Mutating an antibody against the GTE9 bromodomain

The starting design is an antibody Fv that sits against helices and adjoining loops on the bromodomain of Arabidopsis thaliana transcription factor GTE9.

Target: TAVMLLMKQCEALLKRLMSHQYGWVFNTPVDVVKLNILDYFNVIEHPMDLGTVKNKLTSGTYSCPSEFAADVRLTFSNAMTYNPPGNDVYVMADTLRKFFEVRWKTL

Starting design: VH: QVQLVQSGAEVKKPGSSVKVSCKASGGSSSKLPIHWVRQAPGQGLEWMGIINSLLGKSYYNQRFKGRVTITADESTSTAYMELSSLRSEDTAVYYCARGATDSLLSADLAVWGQGTLVTVSS VL: DIVMTQTPLSLSVTPGQPASISCRSSQSLLDIGGKNLLHWYLQKPGQSPQLLIYEASNRASGVPDRFSGSGSGTDFTLKISRVEAEDVGVYYCMQELEFPLTFGQGTKLEIK

Backbone model:
């Protein structure tokens, strides 16, 4: 029950991330064909997005909160790796990363 | 100066659909986010959703989920909002809007279309 | 959803006198970067909304300096130092922190 309660808190935090005005950028997988960024997978080994995190969370794929946090962090670090500093998507990812980390400290 | 020009007024029957267009002119990029906002007669403003063709993404206000589709045609710099299963409560002026700059970082909605009146009556 | 509450809902002002409109949000609109993601719009009769103030306190291009915005967190104020006939319309605040973007109910400003 303690683990179940903590995972419910992860769901609530994820909901806040996904509804943030920048969150929609990260709510679905990067579509490299649609965006014409075919080098994306040359740079990013392990794609992740908040929609995939949500699916894994609701299906019980995460055994502990640290696995959830790792995927959230991966989502933003991928964007900050592919996009140069100062790029709009980089700034969006950094903003959400900070939003997440501040709140994660209190879980 | 960027301008948003919308399609003309429409009269629709309940149960049908409407598709409103929003064309950017004056050198604006169609790849910047376009928002849709509606206003029922005598009422306030209600945000419907956003599309960003640069990122290939859209997001909808949940109160319209399943009835609203927002799309864009990059070749004509035109965004579209389609609302299905129309009800009399959907009678409103529908606006498109975007930010003032070429940045993805703000939704300050500095530029608005002229509005499109959609009347739903039996 | 973030609820935006405006007061008053209607305001009748003698030309040349000041006006003040309050907007309160159900959550803080101060983002990590220190900006208050709150904007003010004026909708003149028969027109589309126009941006007046962005990020709580910055005047949009072309907006007269008699308009000013202030506030932080959950409480924001729009002030008109000297109301003119052209200021008639409905004023809305809007939050930009989270989707759905939400507006206040509007404040109708009229001239006495």
């Amino acid at each position: 029950t303690a683990v179940m309660l903590l995972m419910k808190q992860c769901e609530a935090l994820l909901k806040r991330l996904m509804s943030h005005q920048y969150g929609w950028v990260f709510n679905t997988p990067v579509d490299v064909v649609k965006l014409n960024i075919l080098d994306y997978f040359n740079v990013i080994e392990h794609p992740m997005d908040l929609g995939t995190v949500k699916n894994k969370l609701t299906s019980g794929t995460y055994s502990c909160p640290s696995e959830f946090a790792a995927d959230v962090r991966l989502t933003f670090s991928n964007a900050m790796t592919y996009n140069p500093p100062g790029n709009d998507v980089y700034v969006m990812a950094d903003t959400l990363r900070k939003f997440f980390e501040v709140r994660w400290k209190t879980l | 100066q960027v301008q948003l020009v919308q399609s003309g007024a429409e009269v629709k029957k309940p149960g049908s659909s409407v598709k409103v267009s929003c064309k950017a002119s004056g050198g604006s990029s169609s790849k910047l986010p376009i928002h849709w906002v509606r206003q029922a007669p005598g009422q306030g403003l209600e945000w419907m959703g956003i599309i960003n063709s640069l990122l290939g993404k859209s997001y909808y206000n949940q109160r319209f989920k399943g009835r609203v589709t927002i799309t864009a045609d990059e070749s004509t710099s035109t965004a579209y909002m389609e609302l299905s299963s129309l009800r009399s409560e959907d009678t409103a002026v529908y606006y498109c809007a975007r930010g003032a700059t070429d940045s993805l970082l703000s939704a300050d909605l500095a530029v608005w279309g002229q509005g499109t009146l959609v009347t739903v009556s039996s | 959803d973030i609820v935006m509450t405006q007061t008053p809902l209607s305001l009748s002002v003698t030309p040349g006198q000041p006006a003040s409109i309050s907007c309160r949000s159900s959550q803080s609109l101060l983002d990590i970067g220190g900006k208050n993601l709150l904007h003010w719009y004026l909708q003149k009769p028969g027109q589309s909304p126009q941006l007046l103030i962005y990020e709580a306190s910055n005047r949009a291009s072309g907006v007269p300096d008699r308009f000013s915005g202030s506030g932080s967190g959950t409480d924001f104020t729009l002030k008109i130092s000297r109301v003119e006939a052209e200021d008639v319309g409905v004023y809305y605040c809007m939050q930009e922190l989270e989707f759905p973007l939400t507006f206040g109910q509007g404040t109708k400003l009229e001239i006495k």

Numbering is sequential along each chain. CDR-H2 gathers around target W24 and V25, while CDR-H3 meets target Y22, D88, V91 and M92. CDR-L3 runs along target S19 and Q21, and CDR-L1 reaches target K98 and F99. All structures and mutation outcomes here are computed predictions, not measurements. Each design is compared with the template, the best design so far.

Q: What do heavy-chain L104->A and light-chain E96->L do?

A: The pair is predicted to be harmful. In the template, heavy-chain L104 rests against target D88, and light-chain E96 hydrogen-bonds to target Q21. Alanine offers less packing surface and leucine has no polar group, so either could contribute, but the mutant cannot be placed reliably.

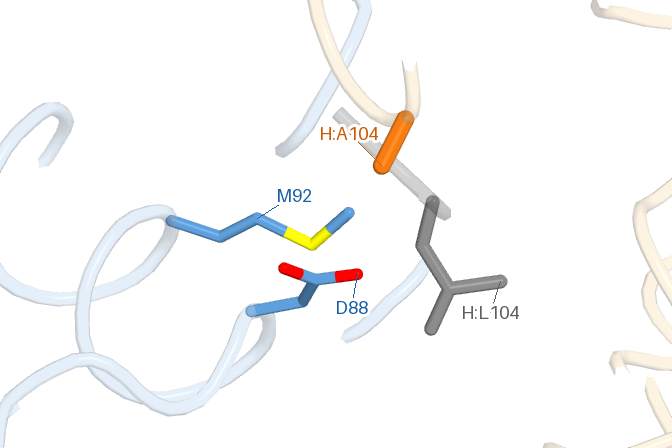
Heavy-chain L104->A overlaid on the template's pose, with the old side chain gray, the new one orange, and target D88 and M92 blue. Dashes in these pictures mark polar contacts in a single prediction; a bond that most other predictions lack is treated as absent in the text.

Q: What about heavy-chain N52->S with light-chain F99->T?

A: This is predicted to be very harmful. Heavy-chain N52 and light-chain F99 both touch target W24 in the template, and the phenylalanine also covers target Q21. A small threonine may not replace that ring, though no dependable structure shows what changes.

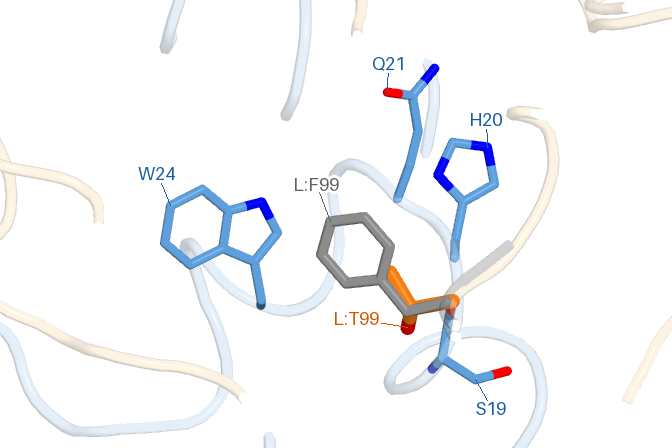
Light-chain F99->T on the template's pose, with target S19, H20, Q21 and W24.

Q: How does light-chain L37->Y fare?

A: It is predicted to be harmless, and the template stays. The larger CDR-L1 side chain lies against target Q21, which leucine only grazes, and light-chain I32 reaches target V102. However, light-chain E96 loses a hydrogen bond to target Q21, perhaps cancelling the gains.

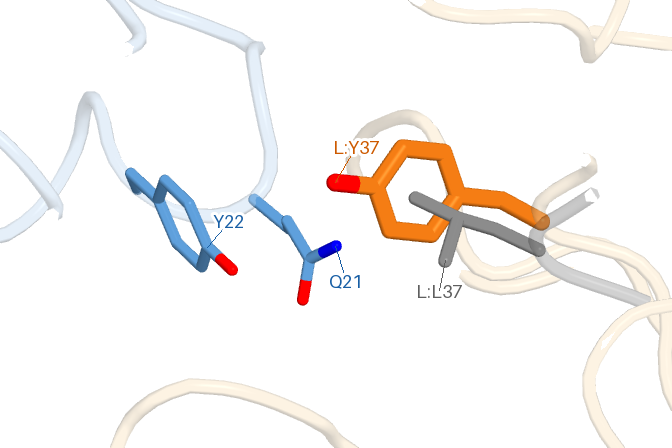
Light-chain L37->Y beside target Q21 and Y22.

Q: What happens with heavy-chain S58->W and L105->H?

A: Together they are predicted to be very harmful. Heavy-chain S58 only brushes target W24, but heavy-chain L105 nestles among target Y22, D88, V91 and M92. Polar histidine may suit that largely hydrophobic patch poorly, or tryptophan may crowd CDR-H2. The mutant's placement is too uncertain to say.

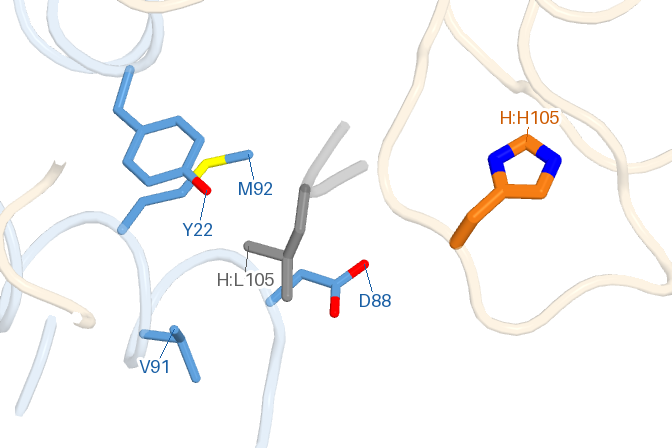
Heavy-chain L105->H on the template's pose, with target Y22, D88, V91 and M92.

Q: And heavy-chain S106->D with light-chain F99->T?

A: A very harmful effect is predicted, with no trustworthy pose. Heavy-chain S106 has no stable target contact to lose. That points toward the missing light-chain ring over target Q21 and W24, although the new charge in CDR-H3 could also matter.

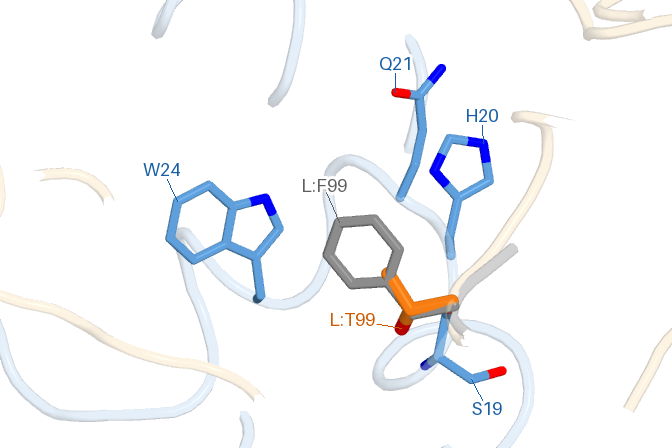
Light-chain F99->T overlaid on the template's pose near target S19, H20, Q21 and W24.

Q: What comes of heavy-chain L55->V and light-chain F99->M?

A: These are predicted to be harmful. Both stay hydrophobic, but valine shortens the side chain touching target V25, and methionine replaces the ring beside target W24 with a flexible chain. Looser packing is plausible, though the new contacts are uncertain.

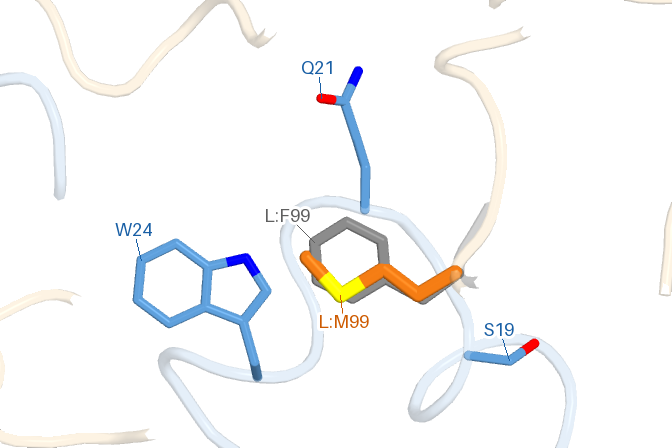
Light-chain F99->M with target S19, Q21 and W24.

Q: How about heavy-chain Y59->L?

A: The swap is predicted to be harmless and is not kept. Leucine leans on target W24 as tyrosine does, suggesting that a ring is optional here. Hydrogen bonds appear from heavy-chain K57 to the target W24 backbone and from light-chain D31 to target H20, without net benefit.

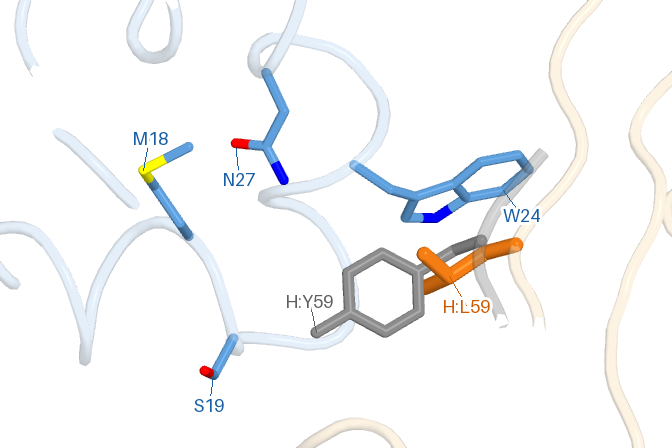
Heavy-chain Y59->L with target M18, S19, W24 and N27.

Q: What do heavy-chain I50->V and light-chain F99->Q do?

A: They are predicted to be very harmful. Both original residues press against target W24. Trimming one and making the other polar probably erodes the hydrophobic surface around that tryptophan, but there is no reliable pose to confirm it.

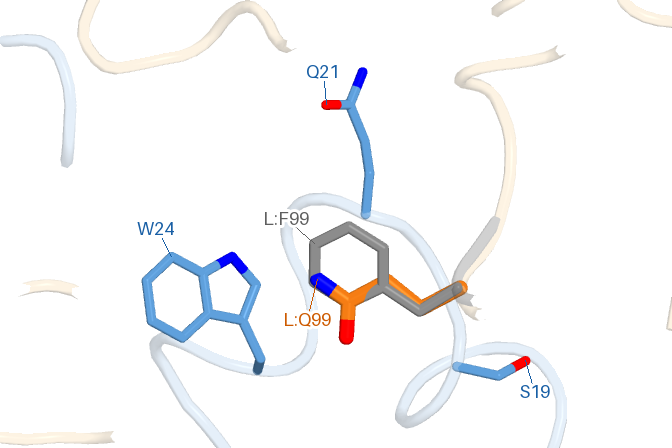
Light-chain F99->Q on the template's pose, with target S19, Q21 and W24.

Q: What is the effect of heavy-chain S103->R?

A: Arginine is predicted to be harmful. The serine sits at the edge of target D88, where a positive charge might seem attractive. The long side chain may simply not fit this part of CDR-H3, though its position is unresolved.

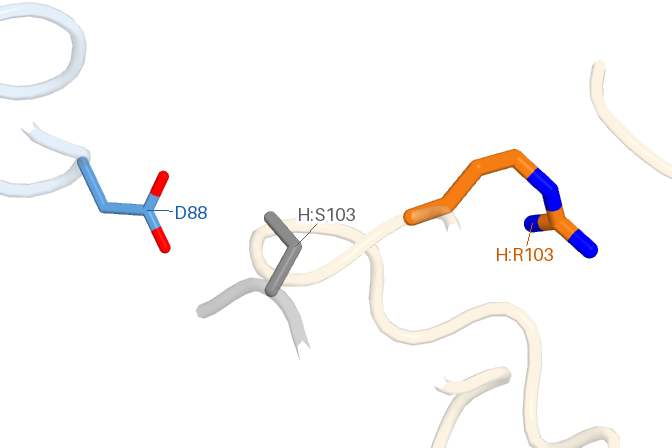
Heavy-chain S103->R on the template's pose, beside target D88.

Q: How do heavy-chain N52->S and light-chain I32->T fare?

A: The pair is predicted to be very helpful, and this becomes the template. Serine keeps the contact with target W24, which heavy-chain P33 now joins. Threonine gives up isoleucine's packing against target K98 and F99, and light-chain E98 loses its salt bridge to target R16. The smaller serine may let the tryptophan settle closer, although neither mutation is tested alone.

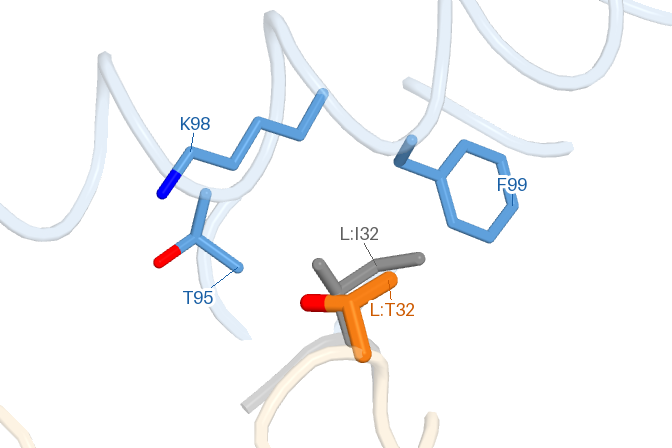
Light-chain I32->T with target T95, K98 and F99.

Q: What about heavy-chain G56->N with light-chain F99->M?

A: This combination is predicted to be harmless and is not carried forward. Asparagine hydrogen-bonds to target D31 and rests on target K34, which glycine hardly reaches. Methionine preserves the contacts with target S19, Q21 and W24, while light-chain E96 loses its backbone hydrogen bond to target Q21. Methionine can apparently stand in for the ring, at least in this setting.

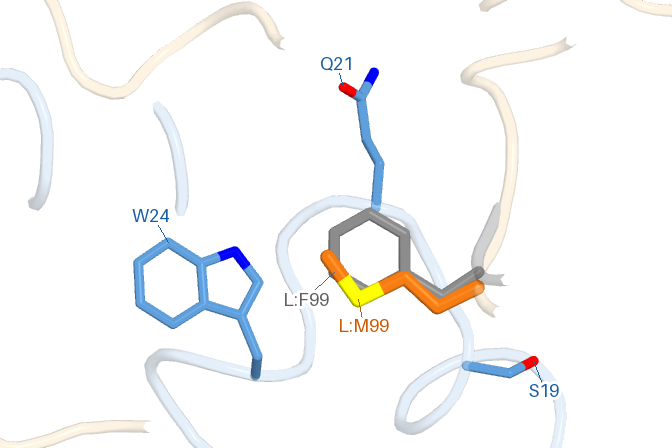
Light-chain F99->M beside target S19, Q21 and W24.

Q: What happens with light-chain T32->I and G33->N?

A: Together they are predicted to be helpful, giving a new template. Neither old residue holds a lasting target contact. The restored isoleucine meets target K98, F99 and V102, and asparagine skims target T95 and K98. The salt bridge to target R16 returns and the heavy-chain G56 backbone bonds to target K34, though heavy-chain P33 leaves target W24. Better coverage of the helix by CDR-L1 may explain the gain.

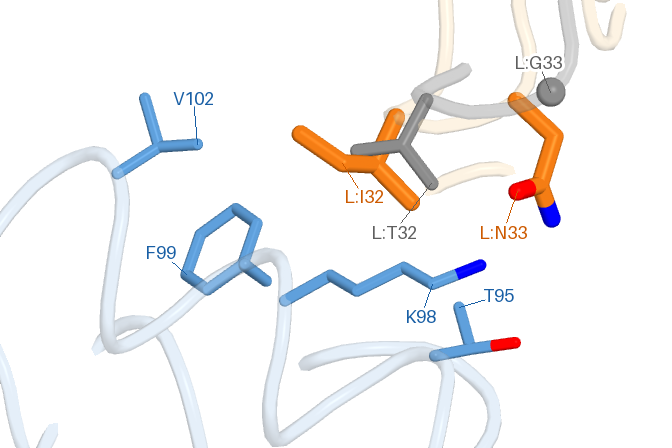
Light-chain T32->I and G33->N with target T95, K98, F99 and V102.

Q: And light-chain I32->Y?

A: Tyrosine is predicted to be harmful. It retains isoleucine's contacts with target K98 and V102 but loses target F99. A compact, branched hydrophobic side chain seems to fit this helix face better than a large ring.

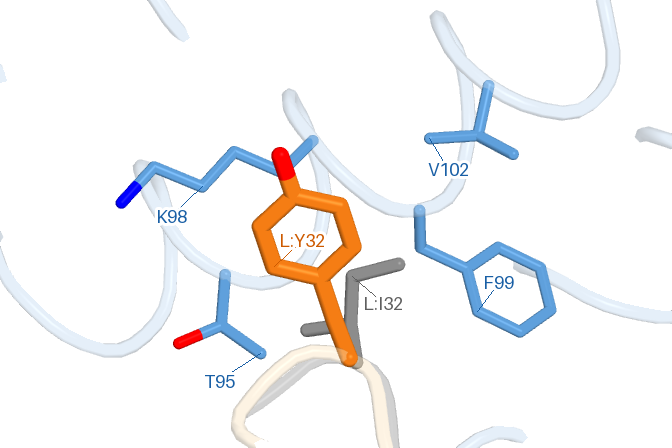
Light-chain I32->Y with target T95, K98, F99 and V102.

Q: What comes of light-chain I32->A and F99->R?

A: The prediction is that they are very harmful. Alanine removes most of the side chain facing target K98, F99 and V102, while arginine puts a charge where phenylalanine meets target W24. Both patches could suffer, but the complex has no dependable pose.

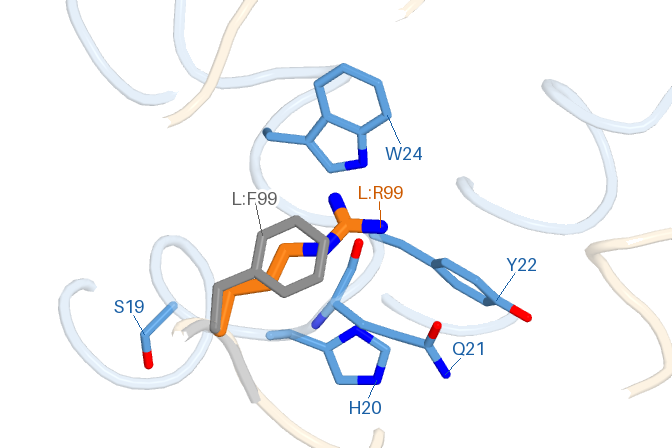
Light-chain F99->R on the template's pose, with target S19, H20, Q21, Y22 and W24.

Q: How does light-chain E96->T fare?

A: It is predicted to be helpful and joins the template. Glutamate packs against and hydrogen-bonds to target Q21, whereas threonine only grazes it. Heavy-chain P33 regains target W24, heavy-chain K57 trades a bond to the target backbone at V25 for one at P29, and heavy-chain G56 loses its bond to target K34. The shorter, uncharged residue may let the antibody reseat, but the contacts do not clearly explain the gain.

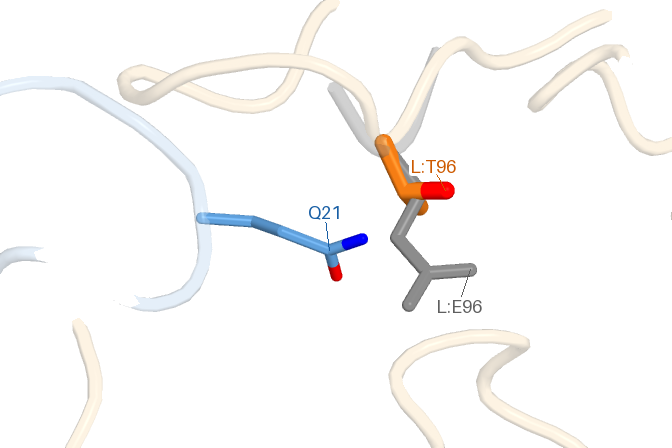
Light-chain E96->T beside target Q21.

Q: What does heavy-chain L104->Y do?

A: This one is predicted to be harmless, leaving the template unchanged. Tyrosine keeps leucine's packing against target D88 and M92 and its backbone hydrogen bond to D88. It also reaches target W24, with no evident advantage.

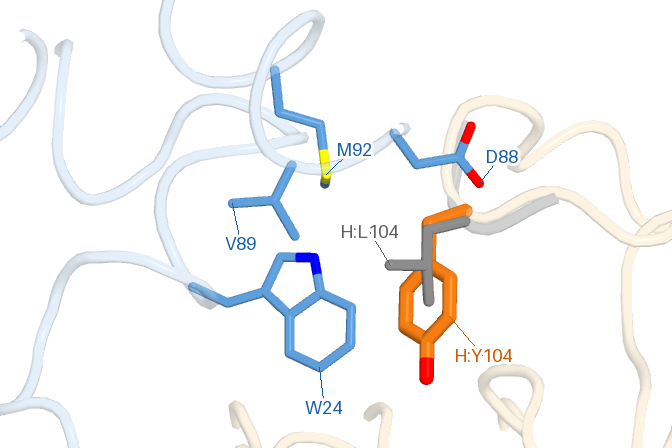
Heavy-chain L104->Y with target W24, D88, V89 and M92.

The best design overall carries heavy-chain N52->S with light-chain G33->N and E96->T, a set predicted to be very helpful relative to the start.

Its sequence: VH: QVQLVQSGAEVKKPGSSVKVSCKASGGSSSKLPIHWVRQAPGQGLEWMGIISSLLGKSYYNQRFKGRVTITADESTSTAYMELSSLRSEDTAVYYCARGATDSLLSADLAVWGQGTLVTVSS VL: DIVMTQTPLSLSVTPGQPASISCRSSQSLLDINGKNLLHWYLQKPGQSPQLLIYEASNRASGVPDRFSGSGSGTDFTLKISRVEAEDVGVYYCMQTLEFPLTFGQGTKLEIK

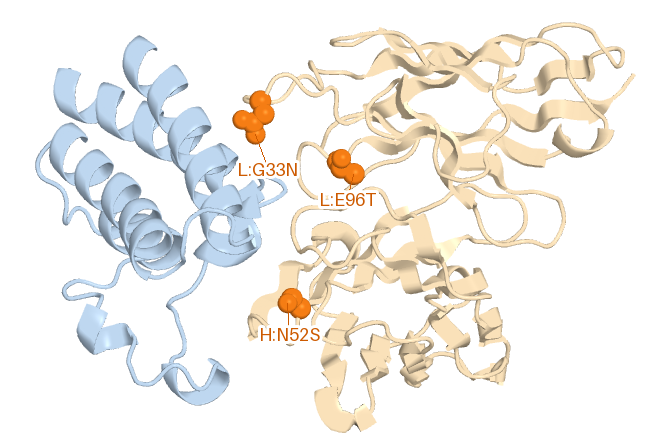
The final complex, with the target pale blue, the binder pale orange, and side chains that differ from the start as orange spheres.

The predictions favor a snug, mostly hydrophobic surround for target W24 and V25. Heavy-chain P33, I50, L55 and tyrosine or leucine at 59 supply it, alongside a small serine at 52 and K57, which bonds to the neighboring target loop. Light-chain 99 completes it with phenylalanine, or methionine in one setting. Every design with threonine, glutamine or arginine there fares far worse, although each carries a second mutation.

Elsewhere on the heavy chain, the favored design has leucine at 105 against target Y22, V91 and M92, a sizeable side chain at 104, and serine at 103 hydrogen-bonding to target D88. On the light chain, it has isoleucine at 32 against the target helix, asparagine at 33 now bonding to target T95 and K98, and a short threonine at 96. CDR-L3 adds backbone hydrogen bonds to target S19 and Q21, and light-chain E98 pairs with target R16. The predictions argue against arginine at heavy-chain 103, tyrosine at light-chain 32, and assuming that an extra contact means a better design.